# Side-chain edits in a minibinder for the VPS9 domain of Ras and Rab interactor 2

Target, the VPS9 domain of human Ras and Rab interactor 2: DGSWKQLKENLQLVRQRNPQELGVFAPTPDFVDVEKIKVKFMTMQKMYSPEKKVMLLLRVCKLIYTVMENNSGRMYGADDFLPVLTYVIAQCDMLELDTEIEYMMELLDPSLLHGEGGYYLTSAYGALSLIKNFQEEQAA

Starting minibinder, 91 residues: NPRERPVQVLAIVKQDKKDPGKYTIIIAIKTPERRVGLILKGVRPKSVQEIIEKIREEALKVLPDYDINVEIIEKGGKIKQVIVRPKNKND

In silico complex, binder last:
């Protein structure tokens, strides 16, 4: 599939950029935290319930927020969170996450989409969209 | 720091691959008190302006004290970006 090839290429390009080039100006999860996050995404792949998948996504996103806020004295919002989430997803380097997000968006009960889980699902979809649209030319 | 904002809104518009007139509108809203996700499936807007108004209407349900500006950037006849700028009426 052409979309999987493009995503694979864009993941590698994003992984090679320093965080500031992605708009990251908040603290990012370190190697240990990224490994914990990757394990949670791998566990998510083993689940059938979109509700349980969303709960793991929520735990990942809250871990990221904790890292951002514990390493500074600042409160961060969606404009700060989305670039960090994008960075973390790229570091996890998991093509399958795109499939997991699409699965959740297709199958999650609409009533659950309109709460906190929907917020994090929307954010993950946004992060993947940024990676899929990553521009590699004219790096300056 | 210009990134210190108490309320932020992210909006994404996804066109259905099999049915080009059909869209999913995804809205994420963060306030100091809560995080709210709004996902509208099966939307069939007649124009980009209708998408703009739908995003504004849904955001206002969560943020009634705000003025909500929505801007859509198109390229090649496709929606590439949605920008939502909330401004507290009392600020």

The binder laid three strands across a largely helical site. Target M105, L113, Y119, T122 and Y125 offered a mostly nonpolar surface, flanked by acidic D79 and E102 and by loops at G73–G77 and H114–G115. Every structure and binding outcome described here came from computation, not measurement. Each step edited the best design so far and was compared with it.

## Step 1: N1W

Binder N1, in the terminal loop, only grazed target R74. Tryptophan here was predicted to be neutral and was not kept. It took no reliable position, suggesting a loosely held terminus.

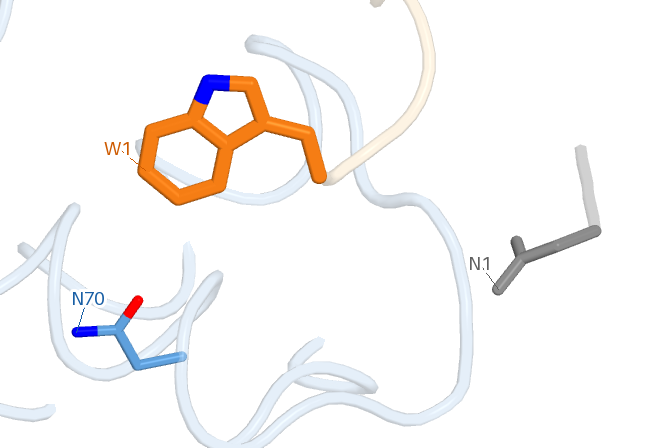
N1W near target N70, with the old binder overlaid on the new pose, the old side chain gray, the new one orange and the target blue. Here and below, any dashes link polar atoms that lie close in one sampled model; the text counts only contacts that most of the models share.

## Step 2: E4Y/L38T

Binder loop residue E4 brushed target M75, while L38 on strand 3 rested against target H114. Predicted affinity was essentially unchanged, so the starting design remained. Y4 and T38 hydrogen-bonded to target R74 and H114, respectively, but binder R5 lost its salt bridge to target D79, perhaps offsetting these gains.

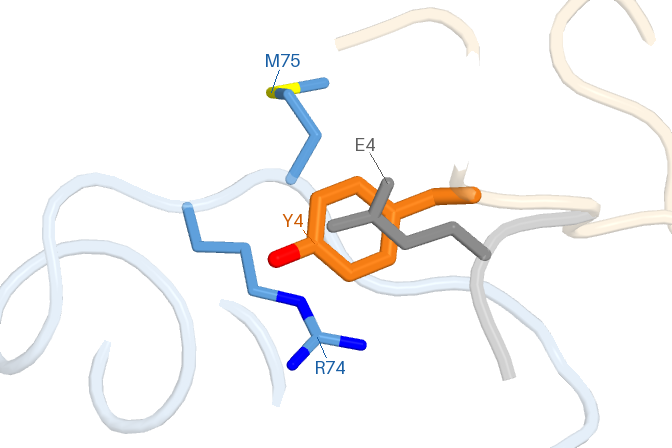
E4Y beside target R74 and M75.

## Step 3: I26F

Binder I26, on strand 2, lay against target M105, T122 and Y125. With phenylalanine, predicted affinity was far higher, and the edit was carried forward. The ring met the same residues, so it probably filled the space between them better than the smaller, branched isoleucine.

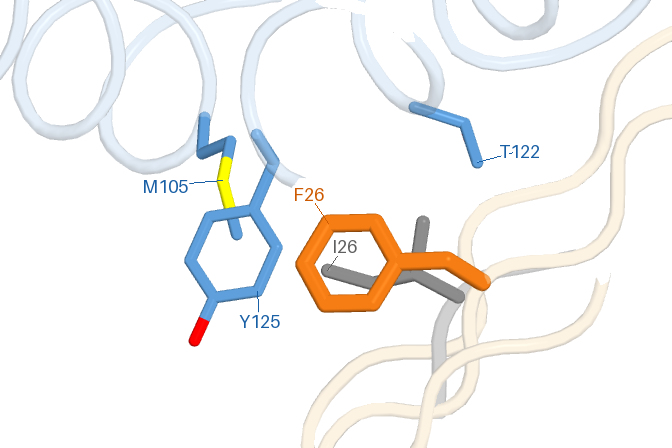
I26F among target M105, T122 and Y125.

## Step 4: K14L

In the best design so far, K14 on strand 1 leaned on target Y125. Leucine made the modelled interaction much weaker and was dropped. It touched target Y125 and S129, while binder I12 shifted from target Y125 to G126. A branched side chain may have disturbed local packing, though the contacts hardly explain so large a loss.

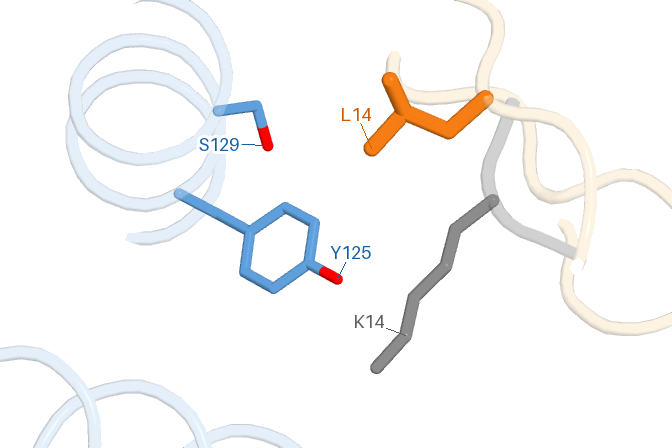
K14L beside target Y125 and S129.

## Step 5: R5W/K30Y

Binder loop residue R5 now had no stable partner, and K30 on strand 2 touched target G77 and Y119. The pair probably came out behind in the prediction and was discarded. W5 spread over target Y65, E69 and M75–G77, and Y30 met target Y65, A78 and Y119. Binder Q8 lost its hydrogen bond to the target A78 backbone, possibly through crowding, but neither edit could be singled out.

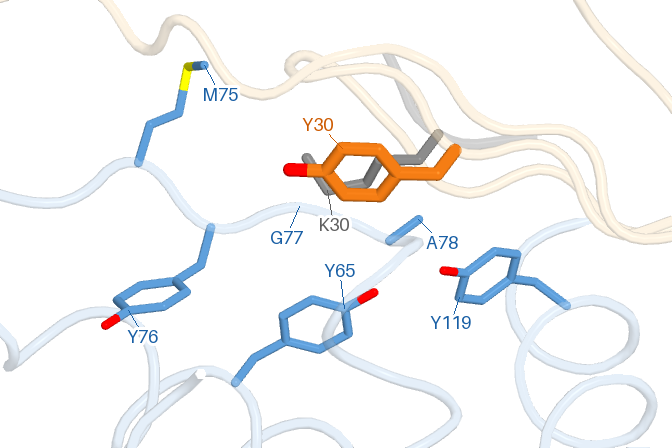
K30Y with target Y65, M75–A78 and Y119.

## Step 6: F26W

Binder F26, lodged against target M105, T122 and Y125, was enlarged to tryptophan. This was predicted to be deleterious, so phenylalanine stayed. W26 reached target L113 and L121 but left Y125, as did binder K14. The larger ring apparently settled at the expense of packing on that tyrosine.

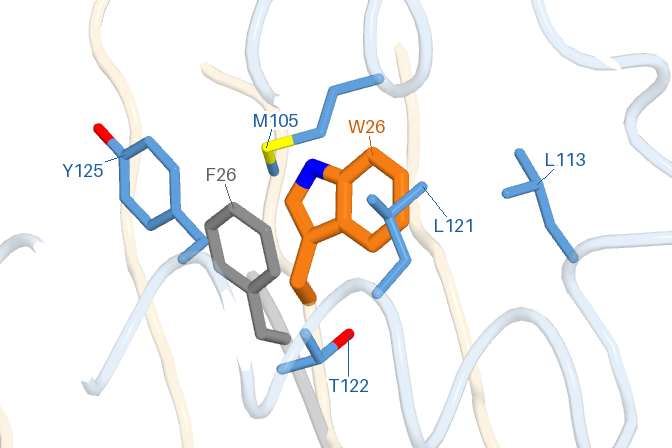
F26W among target M105, L113, L121, T122 and Y125.

## Step 7: F26N/K75Y

Binder F26, contacting target M105, T122 and Y125, became asparagine, while the unengaged K75 on strand 4 became tyrosine. Predicted affinity was probably lower, and neither was kept. N26 hydrogen-bonded to target T122 but lost M105; binder Y75 found no lasting partner. A small polar group plausibly covered this nonpolar patch poorly, although its effect was not isolated.

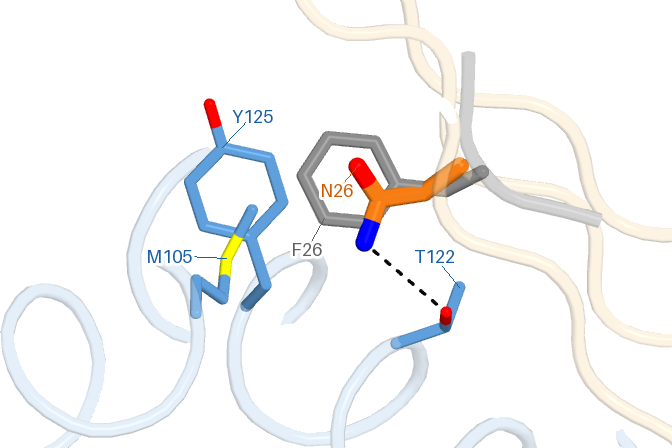
F26N with target M105, T122 and Y125.

## Step 8: R3N/I12F

Binder loop residue R3 lacked a consistent contact, and I12 on strand 1 touched target Y125. Together the edits were expected to enhance affinity, and both were carried forward. F12 extended across target T122, Y125 and G126, whereas N3 merely skimmed target G73–M75. The ring seemed the likelier contributor, since glycine leaves room on a helix surface, but neither edit was tested alone.

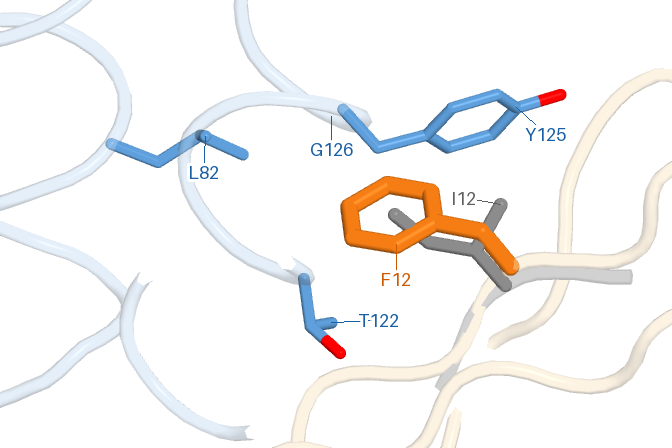
I12F with target L82, T122, Y125 and G126.

## Step 9: K41L

Binder K41, on strand 3, hydrogen-bonded to the target M105 backbone and lay against L113. Leucine was predicted to be neutral and was not adopted. It retained only the L113 contact, suggesting that the hydrogen bond contributed little or was compensated elsewhere.

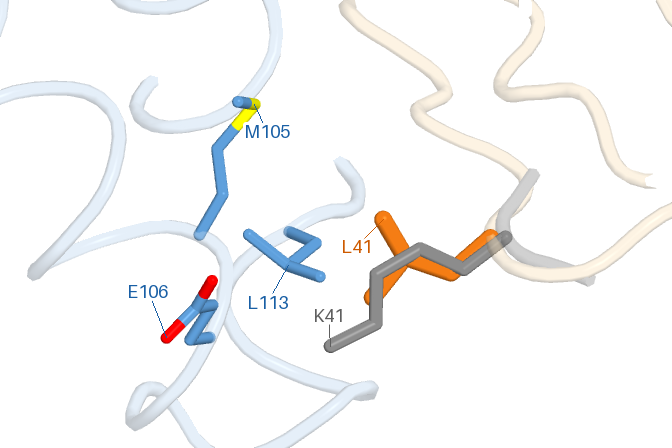
K41L beside target M105, E106 and L113.

## Step 10: K80Y

Binder K80, on strand 5, made no persistent target contact. Tyrosine came out level in the prediction, so lysine stayed. Y80 touched target N133 and hydrogen-bonded to Q138. Losses elsewhere, including binder Q8's bond to the target D79 backbone, may have balanced these peripheral gains.

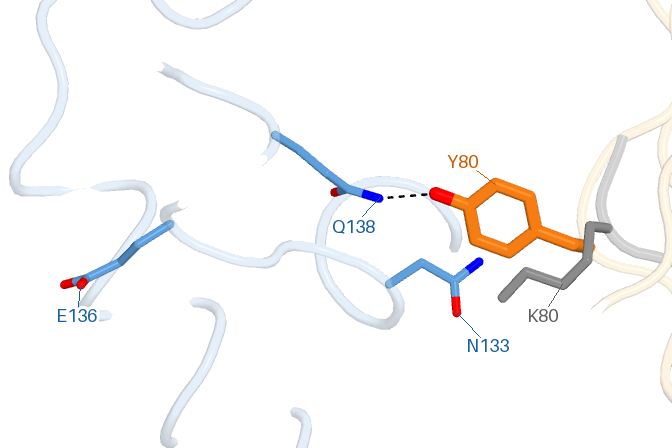
K80Y with target N133, E136 and Q138.

## Step 11: F26W/V36I

Binder F26 sat against target M105, T122 and Y125, while V36 on strand 3 scarcely reached target G115 and Y119. The modelled interaction was about as strong, and neither edit was retained. I36 remained marginal. Unlike in step 6, W26 kept target Y125 while adding I101 and L121. The presence of binder F12 might have helped accommodate it.

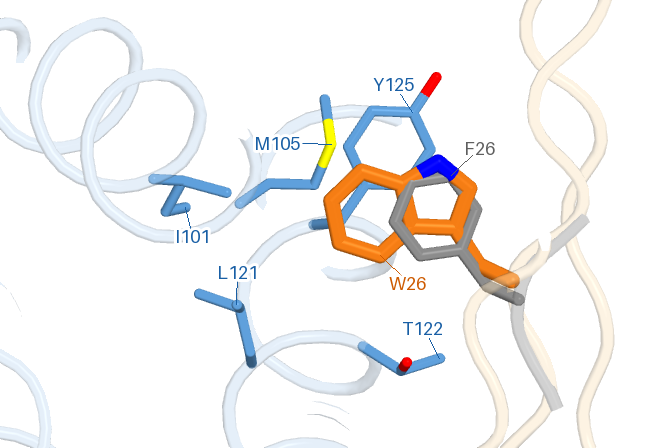
F26W among target I101, M105, L121, T122 and Y125.

## Step 12: K75I

Binder K75, on strand 4, had no regular target partner. Isoleucine left predicted affinity about the same and was set aside. It also stayed unengaged, consistent with a position outside the interface.

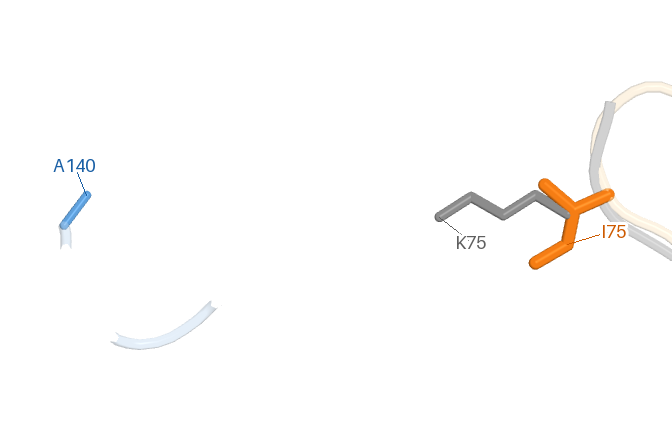
K75I with target A140.

## Step 13: T24Y/F26W

On binder strand 2, T24 had no settled contact, while F26 met target M105, T122 and Y125. The pair was predicted to be neutral and was not kept. Y24 reached target M105, and W26 repeated its step 11 contacts. As in every W26 variant, binder L38 lost target H114, so extra bulk may have cost some strand 3 packing.

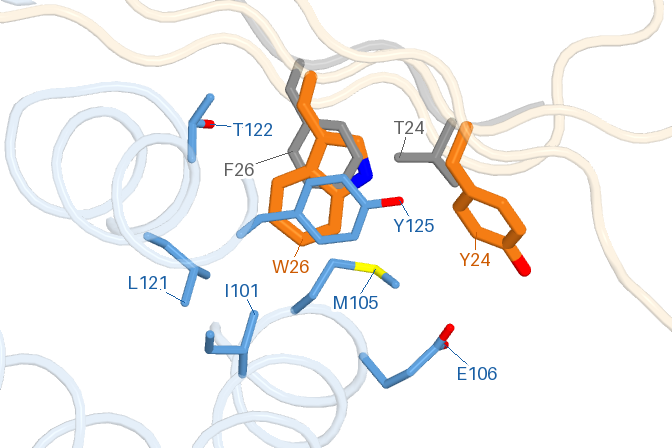
T24Y/F26W with target I101, M105, E106, L121, T122 and Y125.

## Step 14: K14M/V36Q

Binder K14 now formed a salt bridge with target E102 besides touching Y125; binder V36 lightly brushed target G115 and Y119. Predicted affinity hardly changed, and the best design so far stood. M14 kept Y125 without the salt bridge, and Q36 hydrogen-bonded to the target H114 backbone. Unbranched methionine may have mimicked lysine better than leucine did, or Q36 may have masked a loss.

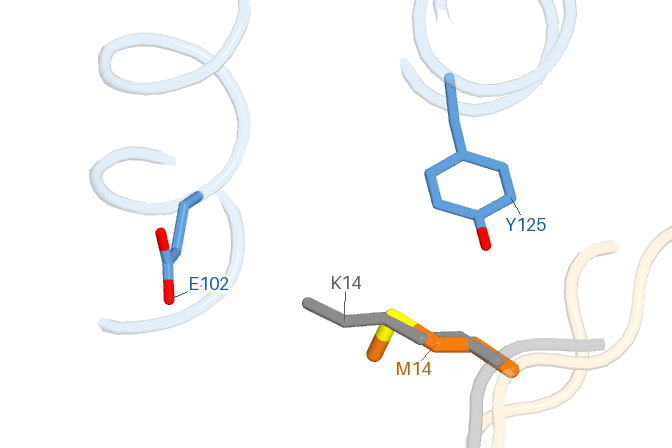
K14M beside target E102 and Y125.

## Step 15: K30D

Binder K30, on strand 2, rested against target G77 and Y119. Aspartate was expected to enhance affinity greatly and was kept. D30 preserved both contacts and added hydrogen bonds to target Y119 and the A78 backbone. Binder R35 meanwhile exchanged target Y120 for a salt bridge with E69. The short carboxylate probably suited the start of the helix at A78, where backbone amides are available as donors.

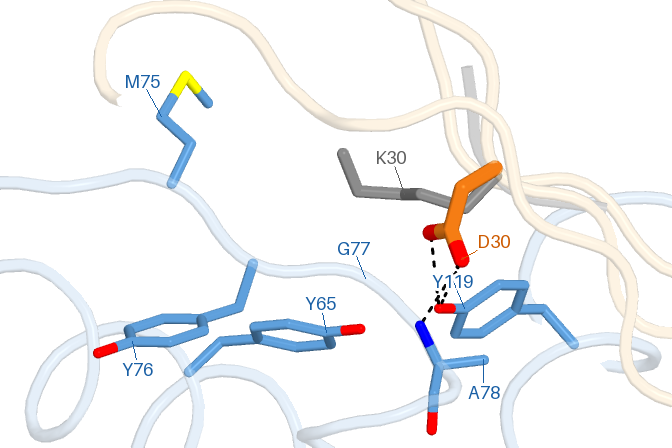
K30D with target Y65, M75–A78 and Y119.

## The resulting design

The best design overall carried R3N/I12F/I26F/K30D and came out far ahead of the start in the prediction.

Final sequence: NPNERPVQVLAFVKQDKKDPGKYTIFIAIDTPERRVGLILKGVRPKSVQEIIEKIREEALKVLPDYDINVEIIEKGGKIKQVIVRPKNKND

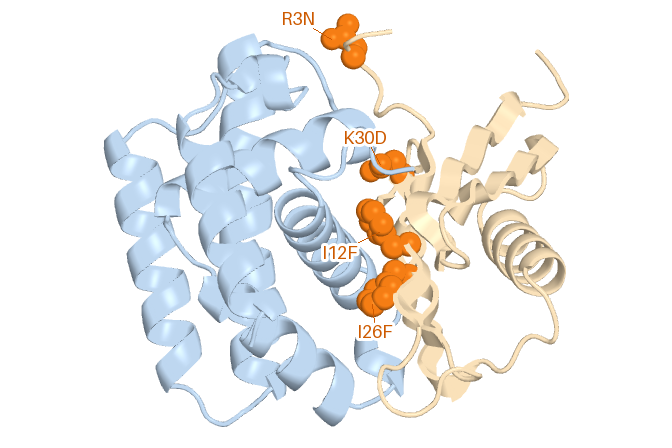
The final complex, with the target pale blue, the binder pale orange and side chains that differ from the start as orange spheres.

## What this target wants from a binder

The predictions favored phenylalanine at binder position 26, against target M105, T122 and Y125, and aspartate at binder position 30, accepting hydrogen bonds from target A78 and Y119. They also favored phenylalanine at binder position 12, tested only alongside N3, and appeared to prefer a long, unbranched side chain at 14. Around these, binder Q8, G37 and I39 bonded to the target backbone, and binder R35 paired with target E69, though none of these four was varied.

The predictions argued against leucine at binder position 14 and, less firmly, against asparagine at 26 or paired large aromatics at 5 and 30. Tryptophan at 26 was at best neutral, and hydrophobic or aromatic edits at the outlying positions 1, 75 and 80 brought no predicted gain.